Student: The target is the transcriptional regulatory protein CseB, and the site is a patch of helices and neighbouring loops. The binder is a nanobody, numbered sequentially rather than by an antibody scheme.

Target sequence: MAEHTHVLFVEDDDVIREATQLALERDGFEVTAMPDGLSGLEAFRTNRPDIALLDVMVPGLDGVSLCRRIRDESTVPVIMLSARADSIDVVLGLEAGADDYVTKPFDGAVLVARIRAVLRRFGHASGPGSAAPAAEQDQSPDGGVLSFGDLEIDTEGMEVRRGGEPVALTPTEMRLLLEFSSAPGTVLSRDKLLERVWDYGWGGDTRVVDVHVQRLRTKVGQDRIETVRGFGYKLKA

Starting binder: QLQLVESGGGLVQAGGSMRLSCAASRNIDSFNVGWHRQAPGKQRELVAKIEGGSIEYADSVKGRFTISRDNTKNTVYLQMNSLKVEDTAVYYCAAFFGWANLTYWGQGTQVTVSS

Predicted structure:
Amino acid sequence: MAEHTHVLFVEDDDVIREATQLALERDGFEVTAMPDGLSGLEAFRTNRPDIALLDVMVPGLDGVSLCRRIRDESTVPVIMLSARADSIDVVLGLEAGADDYVTKPFDGAVLVARIRAVLRRFGHASGPGSAAPAAEQDQSPDGGVLSFGDLEIDTEGMEVRRGGEPVALTPTEMRLLLEFSSAPGTVLSRDKLLERVWDYGWGGDTRVVDVHVQRLRTKVGQDRIETVRGFGYKLKA
Amino acid sequence: QLQLVESGGGLVQAGGSMRLSCAASRNIDSFNVGWHRQAPGKQRELVAKIEGGSIEYADSVKGRFTISRDNTKNTVYLQMNSLKVEDTAVYYCAAFFGWANLTYWGQGTQVTVSS
Repeated sequence: MAEHTHVLFVEDDDVIREATQLALERDGFEVTAMPDGLSGLEAFRTNRPDIALLDVMVPGLDGVSLCRRIRDESTVPVIMLSARADSIDVVLGLEAGADDYVTKPFDGAVLVARIRAVLRRFGHASGPGSAAPAAEQDQSPDGGVLSFGDLEIDTEGMEVRRGGEPVALTPTEMRLLLEFSSAPGTVLSRDKLLERVWDYGWGGDTRVVDVHVQRLRTKVGQDRIETVRGFGYKLKA
Repeated sequence: QLQLVESGGGLVQAGGSMRLSCAASRNIDSFNVGWHRQAPGKQRELVAKIEGGSIEYADSVKGRFTISRDNTKNTVYLQMNSLKVEDTAVYYCAAFFGWANLTYWGQGTQVTVSS
């Protein structure tokens, strides 16, 4: 039983790789640091991490391709590390399945906060280590199962089924779905979703929301989440 | 092992302009960057830095100096306009990763502003 969150960190700069590993270890993480995408993939397969931090530009298998390979095998959270926020590589990484991105040079407090936000437990169950008060017990008559057509969301078991078949969601996709399902028919703005799902402050990158909505549509039904042009998104009641 | 080499310093008349360059021996995308200076008998002081997408300038140079970086060339620049005699100093390029208390310095380039 691991006592520490295990981070896979893929970065080709030997100074930054070592410095970041030591800093993360001081913050209580267990870190596997690899210099390239192929060794990163091997490390992922050998000892599954709780989260992967992938620099976009690494030798061999690049970070976007590595993210795609990880998504072929898992829903383990992925944060992309990118030199430029306006790079097409940020969009490509998110489309490949990354949960979030952080620009380089990264601030340690920001990076740790993004890691913790992606890994936080869902608020429907009493989670040990939550700093916020535990939510009141769910009093739903059917045990916390929500239904929208053939989509069923078990909020206590954290399971989603479409037409009776299980749907594998990343933790970020699940948070996004739960936000929509908590207020069906209500338009949620991109800024609100960014704050509630990704824990961003005001003015964050709304592209993260748009890419995740499209990913979620692919998994739960293209017609289930409606774009309300100029206002945001809503789950059809 | 990161090496930084400044160039572009020299003698310039007050009111003039000068551009300093700092070439890094390798990719510096993961580092914050800055320029510091040290006048004779004084402590080294920050002139300008780029940290986490934010740019800061010392009050004494604000509006006159501009820091920039070109990551495709692994180069940091300092454009100095409206130079004053008190800008006379050795200027040092820095690449730093503050989370780990890691700073690399260049050897410095002399800037002398004559009246």

How do they meet?

Tutor: All the structures and effects here are computed predictions, with no binding measurements behind them. In the binder's CDR1, R26 forms salt bridges with target D13 and D14, D29 rests on target A83, and N32 on target P105. Binder S30 and F31 touch target I16, and S30 hydrogen bonds to target K104.

In CDR3, F97 lies against target I16, A19 and F106, and binder A100 also meets A19. Binder W99 nestles among target T20, A23, L24, F106, G108 and L111, with a backbone hydrogen bond to the target's own R26.

Student: Does the binder's D29F variant bind more tightly than the starting design?

Tutor: No, predicted binding is essentially unchanged. The ring keeps the aspartate's contact with target A83 and also reaches target K104, to no evident benefit. The starting design remains the running best.

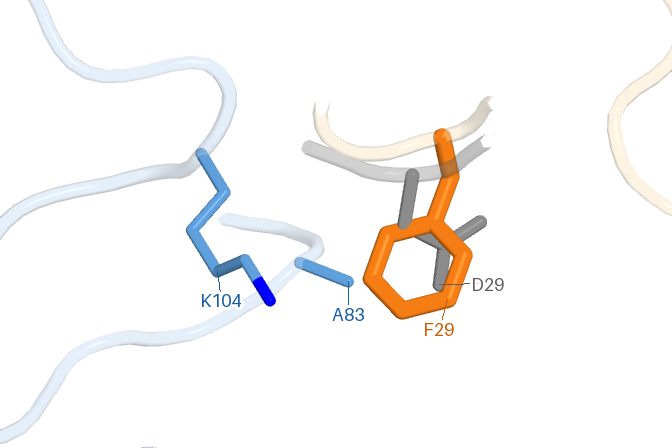
D29F beside target A83 and K104, with the old side chain gray, the new one orange and target residues blue. Each close-up shows one of several predicted models, with close polar atoms joined by dashes; the text goes by what most predictions agree on, which may be fewer bonds.

Student: Gain, loss or no change from D29V?

Tutor: A predicted gain, so V29 is carried forward. It touches target A83 just as aspartate does. A small nonpolar side chain probably suits alanine's methyl group better than a carboxylate, which is costly to shield from water.

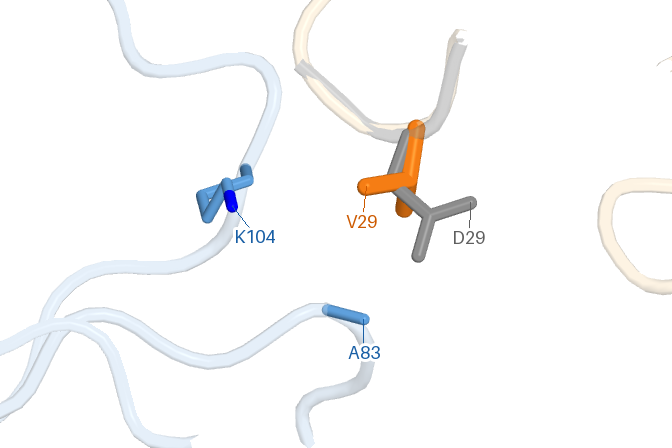
D29V with target A83 and K104.

Student: If we swap in S30Y, I55T and W99E, does the binder hold on any differently?

Tutor: Yes, it is predicted to lose hold badly, and has no reliable placement. W99E puts a charge where the indole fills a largely nonpolar patch around target L24 and F106, while S30Y adds bulk beside target I16. Either could be responsible. Binder I55, in CDR2, has no lasting contact to lose.

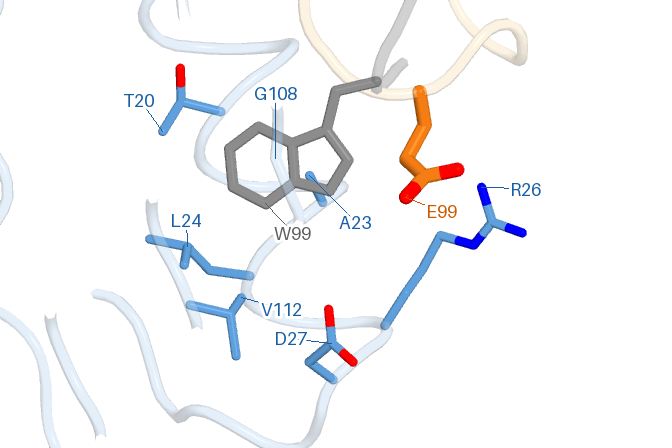
W99E among target T20, A23, L24, R26, D27, G108 and V112.

Student: Do R26H, V29W and F31Y improve, impair or maintain binding?

Tutor: They are predicted to impair it. Histidine, shorter and mostly neutral, gives up the salt bridges to target D13 and D14. Binder W29 reaches beyond target A83 to M57 and K104, and binder Y31 adds a hydrogen bond to target D13. The lost charge pairing may outweigh these additions.

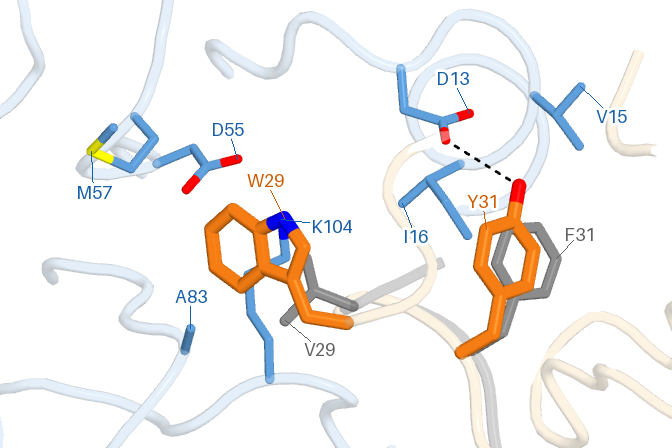
F31Y and V29W near target D13, I16, M57, A83 and K104.

Student: What is the verdict on F31Y alone: tighter, looser or the same?

Tutor: About the same, as modelled, so the running best stands. The ring stays on target I16 and now touches and hydrogen bonds to target D13, perhaps merely replacing a bond to water. This points to R26H or V29W as the trouble in the previous design.

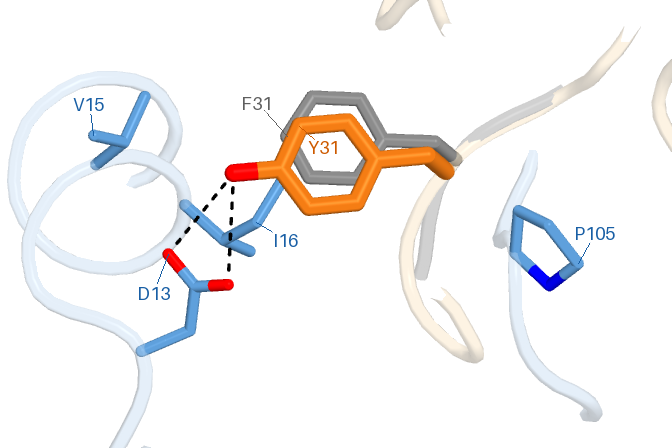
F31Y with target D13, V15, I16 and P105.

Student: Does the F31L, N32V and F97N variant bind more tightly than the running best?

Tutor: No, predicted binding is far weaker, and the binder's position becomes uncertain. Both aromatic rings on target I16 are removed, and the residue against target P105 changes too. Stripping that nonpolar cover is a plausible cause, though no mutation is isolated.

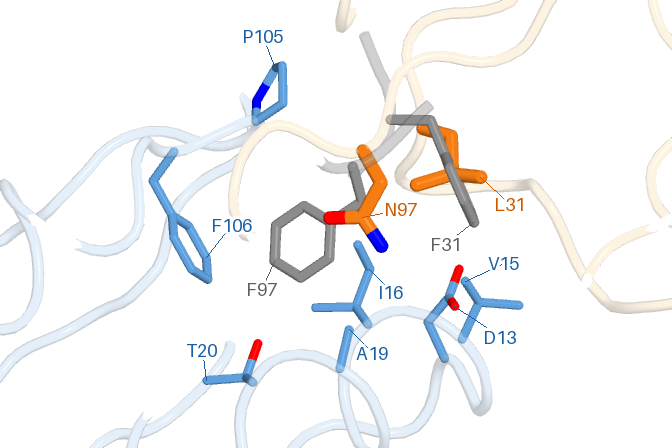
F97N and F31L around target I16, A19, P105 and F106.

Student: Gain, loss or no change from V29D, A100G and N101G?

Tutor: A large predicted loss. Binder D29 leaves target A83 and only grazes K104 and P105. Binder G100 trades packing on target A19 for a backbone hydrogen bond to target R26, which binder G101 brushes. Binder W99 gains a hydrogen bond to target A23's backbone and contact with D107, but leaves T20 and L24. The salt bridge to target D14 also goes. Adjacent glycines may loosen CDR3, compounding the return of aspartate.

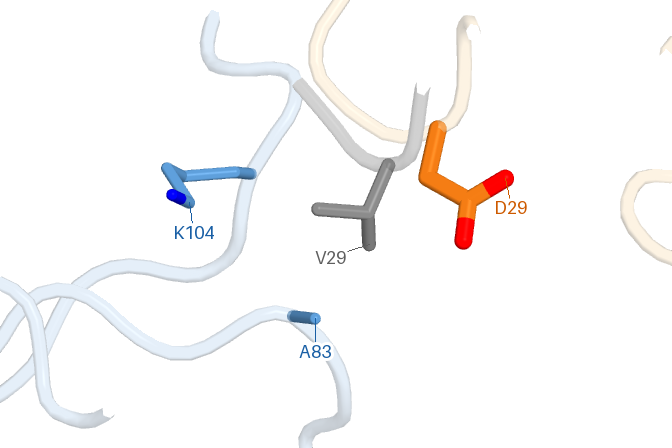
V29D beside target A83 and K104.

Student: With S30R, N32Q and Y104T swapped in, does the hold change?

Tutor: Yes, the computed hold is far poorer, with no dependable bound arrangement. Longer side chains replace those against target I16 and P105, and the binder loses the Y104 ring that lies on target V15. Arginine might also crowd or repel target K104, but these effects cannot be separated.

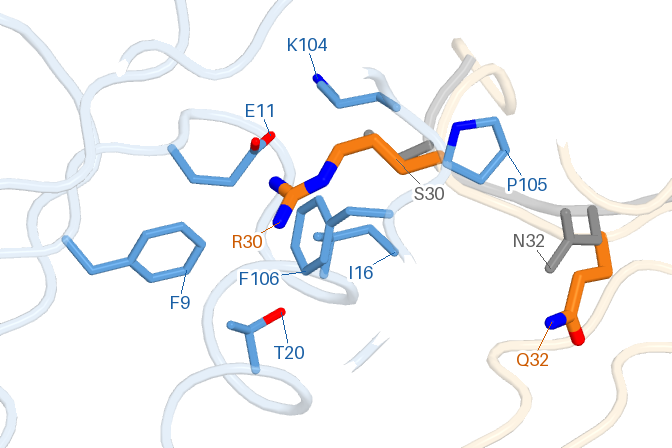
S30R and N32Q laid onto the earlier design's pose, near target E11, I16, K104 and P105.

Student: What is your estimate for F31Y, N101G and T103D: improved, impaired or maintained binding?

Tutor: Improved, by prediction, and all three join V29 in the running best. Binder Y31 still rests on target I16, and positions 101 and 103 make no stable contact before or after. Elsewhere, binder L102 settles onto target V15 and A19, while binder F97 leaves A19 and binder S30 loses its hydrogen bond to target K104. Changing the leucine's neighbours may let it reach the helix, which would fit F31Y doing little alone.

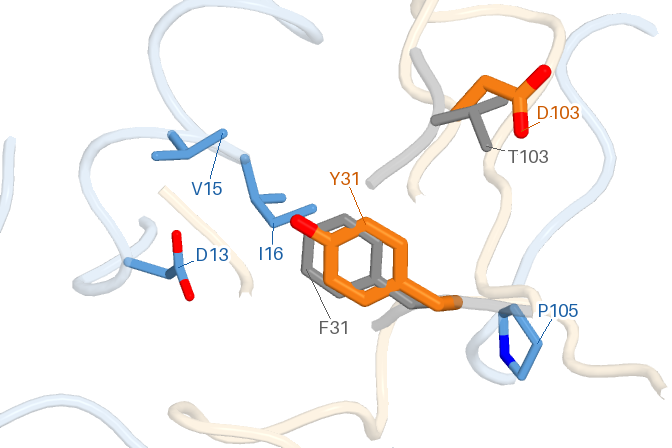
F31Y and T103D with target D13, V15, I16 and P105.

Student: Tighter, looser or the same with R26F, Y31F and F97R?

Tutor: Far looser in the prediction, which cannot place the binder with confidence. R26F removes the charge paired with target D13 and D14, and F97R brings a charge to nonpolar target I16 and F106. Both look more disruptive than Y31F, which keeps a ring available for I16.

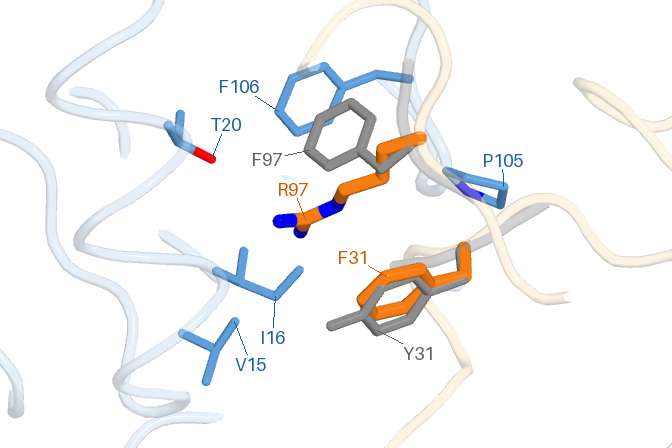
F97R and Y31F laid onto the earlier design's pose, near target V15, I16, T20, P105 and F106.

Student: Does the E56Y and G98S variant bind more tightly than the running best?

Tutor: No, modelled binding hardly moves, and this design is not kept. Neither position, in CDR2 and CDR3 respectively, engages the target consistently with its old or new residue.

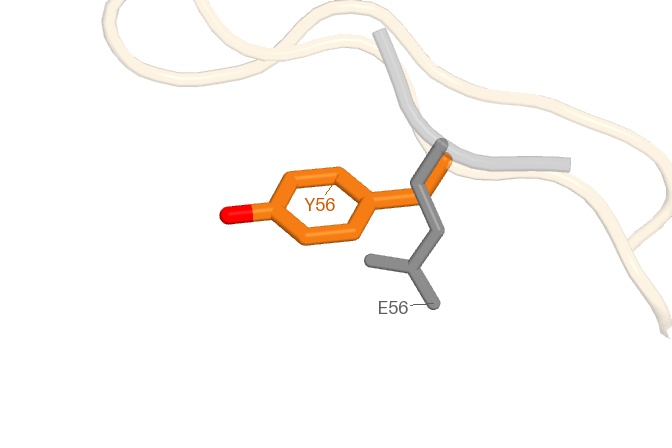
E56Y, with no target residue close enough to draw.

Student: Gain, loss or no change from V29D and Y31F?

Tutor: A computed loss. The partners remain target A83 and I16 respectively, so contacts alone don't explain it. The earlier single mutations suggest that restoring the charge at binder position 29 is the main cost.

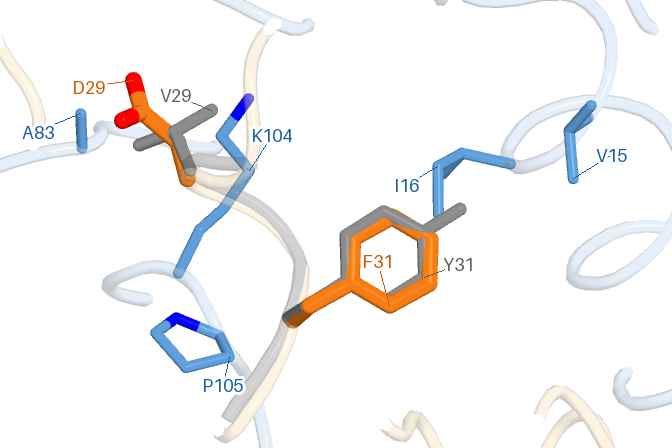
V29D and Y31F with target V15, I16, A83, K104 and P105.

Student: If we swap in S30D, N32L and L102F, does the binder hold on differently?

Tutor: Yes, it is expected to lose much of its hold, and no trustworthy pose emerges. The replaced residues lie against target I16, P105, and the V15 and A19 pair, respectively. A carboxylate beside I16 could be costly, as could a poor fit of either new nonpolar side chain.

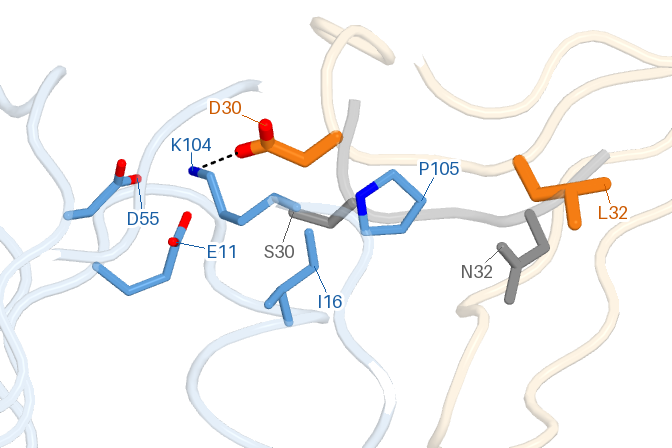
S30D and N32L near target E11, I16, D55, K104 and P105.

Student: Would S30L alone improve, impair or maintain binding?

Tutor: It likely impairs it severely, leaving no convincing predicted complex. Serine sits against target I16, and although leucine suits that neighbour chemically, there is probably no room for it. Crowding could also contribute in the designs with tyrosine, arginine or aspartate here.

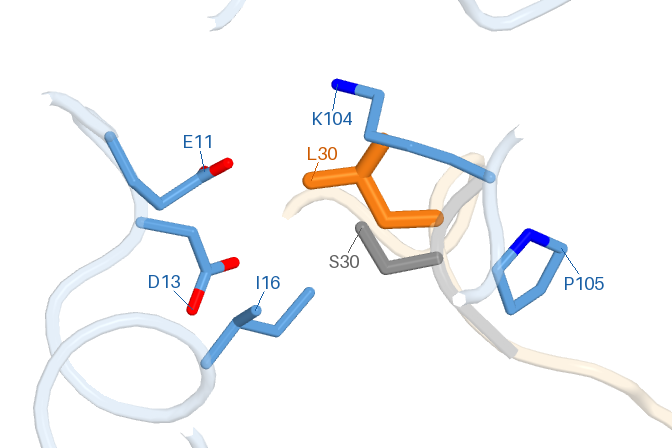
S30L among target E11, D13, I16, K104 and P105.

Student: Your verdict on F96Y and G98S: tighter, looser or the same?

Tutor: Tighter, as predicted, and both enter the running best. Neither CDR3 position has a persistent target contact before or after, so the contacts offer no explanation. They flank binder F97 and might steady the loop. G98S brings no gain alongside E56Y, which hints at F96Y or the combination.

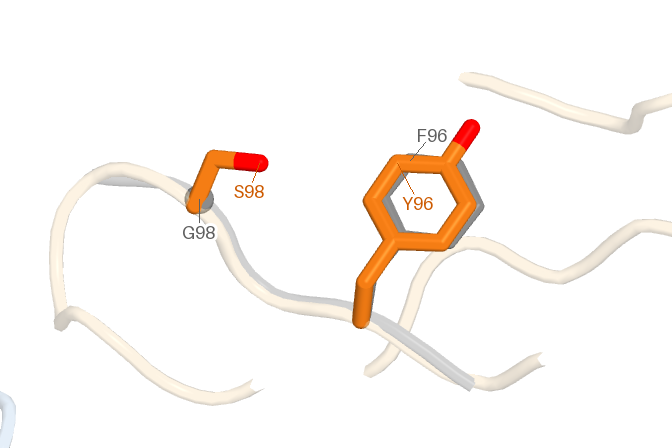
F96Y and G98S, with no target residue near enough to show.

Student: Does the V29D, W99S and L102F variant bind more tightly than the running best?

Tutor: No, predicted binding is far weaker, and the binder shifts. Binder S99 loses the tryptophan's whole patch, including hydrogen bonds to target R26 and D27. Binder F102 leaves target V15 and A19, and binder D29 only skims the target loops where valine meets A83 and K104.

Binder S30 moves from target I16 to hydrogen bond with K104, and binder Y31 bonds to target D13, but the salt bridge to D14 goes, as does binder A100's contact with target A19. Losing the indole is plausibly the largest cost, though it is not isolated.

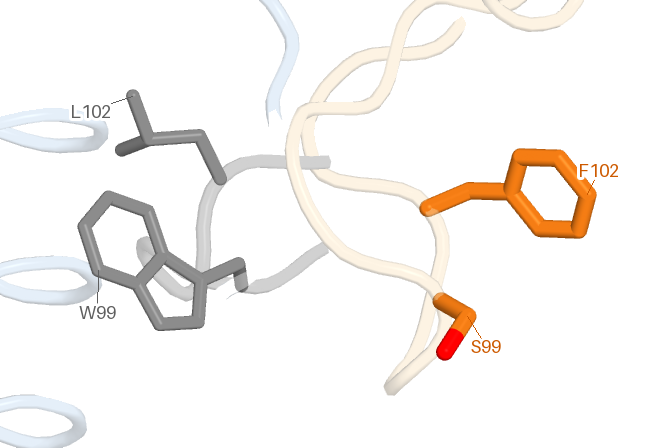
W99S and L102F, with the old binder laid onto the new pose and no target residue close enough to draw.

Student: Which design is best overall?

Tutor: The one carrying D29V, F31Y, F96Y, G98S, N101G and T103D. It is predicted to bind far better than the start, with a confidently modelled interface.

Its sequence: QLQLVESGGGLVQAGGSMRLSCAASRNIVSYNVGWHRQAPGKQRELVAKIEGGSIEYADSVKGRFTISRDNTKNTVYLQMNSLKVEDTAVYYCAAYFSWAGLDYWGQGTQVTVSS

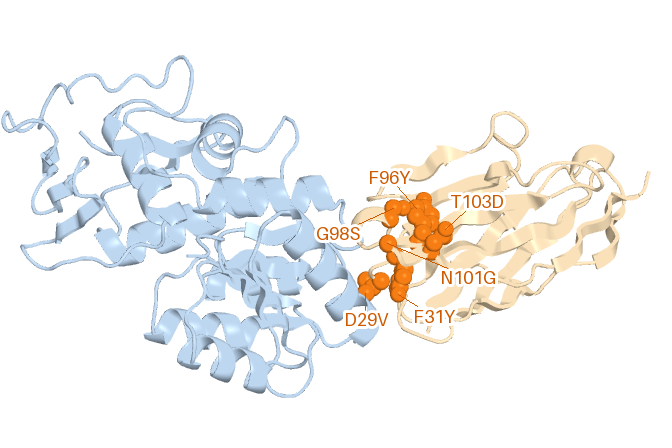
The whole final complex, with the target pale blue, the binder pale orange and side chains that differ from the start as orange spheres.

Student: What does this target want from a binder?

Tutor: The predictions favor nonpolar cover for the helical face: binder W99 in the patch around target L24 and F106, binder F97 and an aromatic residue 31 on target I16, and binder A100 and L102 around target A19. They also favor binder R26 opposite target D13 and D14. Much of that evidence comes from combined mutations.

Single mutations favor valine over aspartate or phenylalanine at binder position 29, and small serine over leucine at 30. CDR3 residues with no direct contact appear to matter too. The predictions argue against enlarging binder S30, putting polar or charged residues in place of binder F97 or W99, and giving up nonpolar packing for extra hydrogen bonds.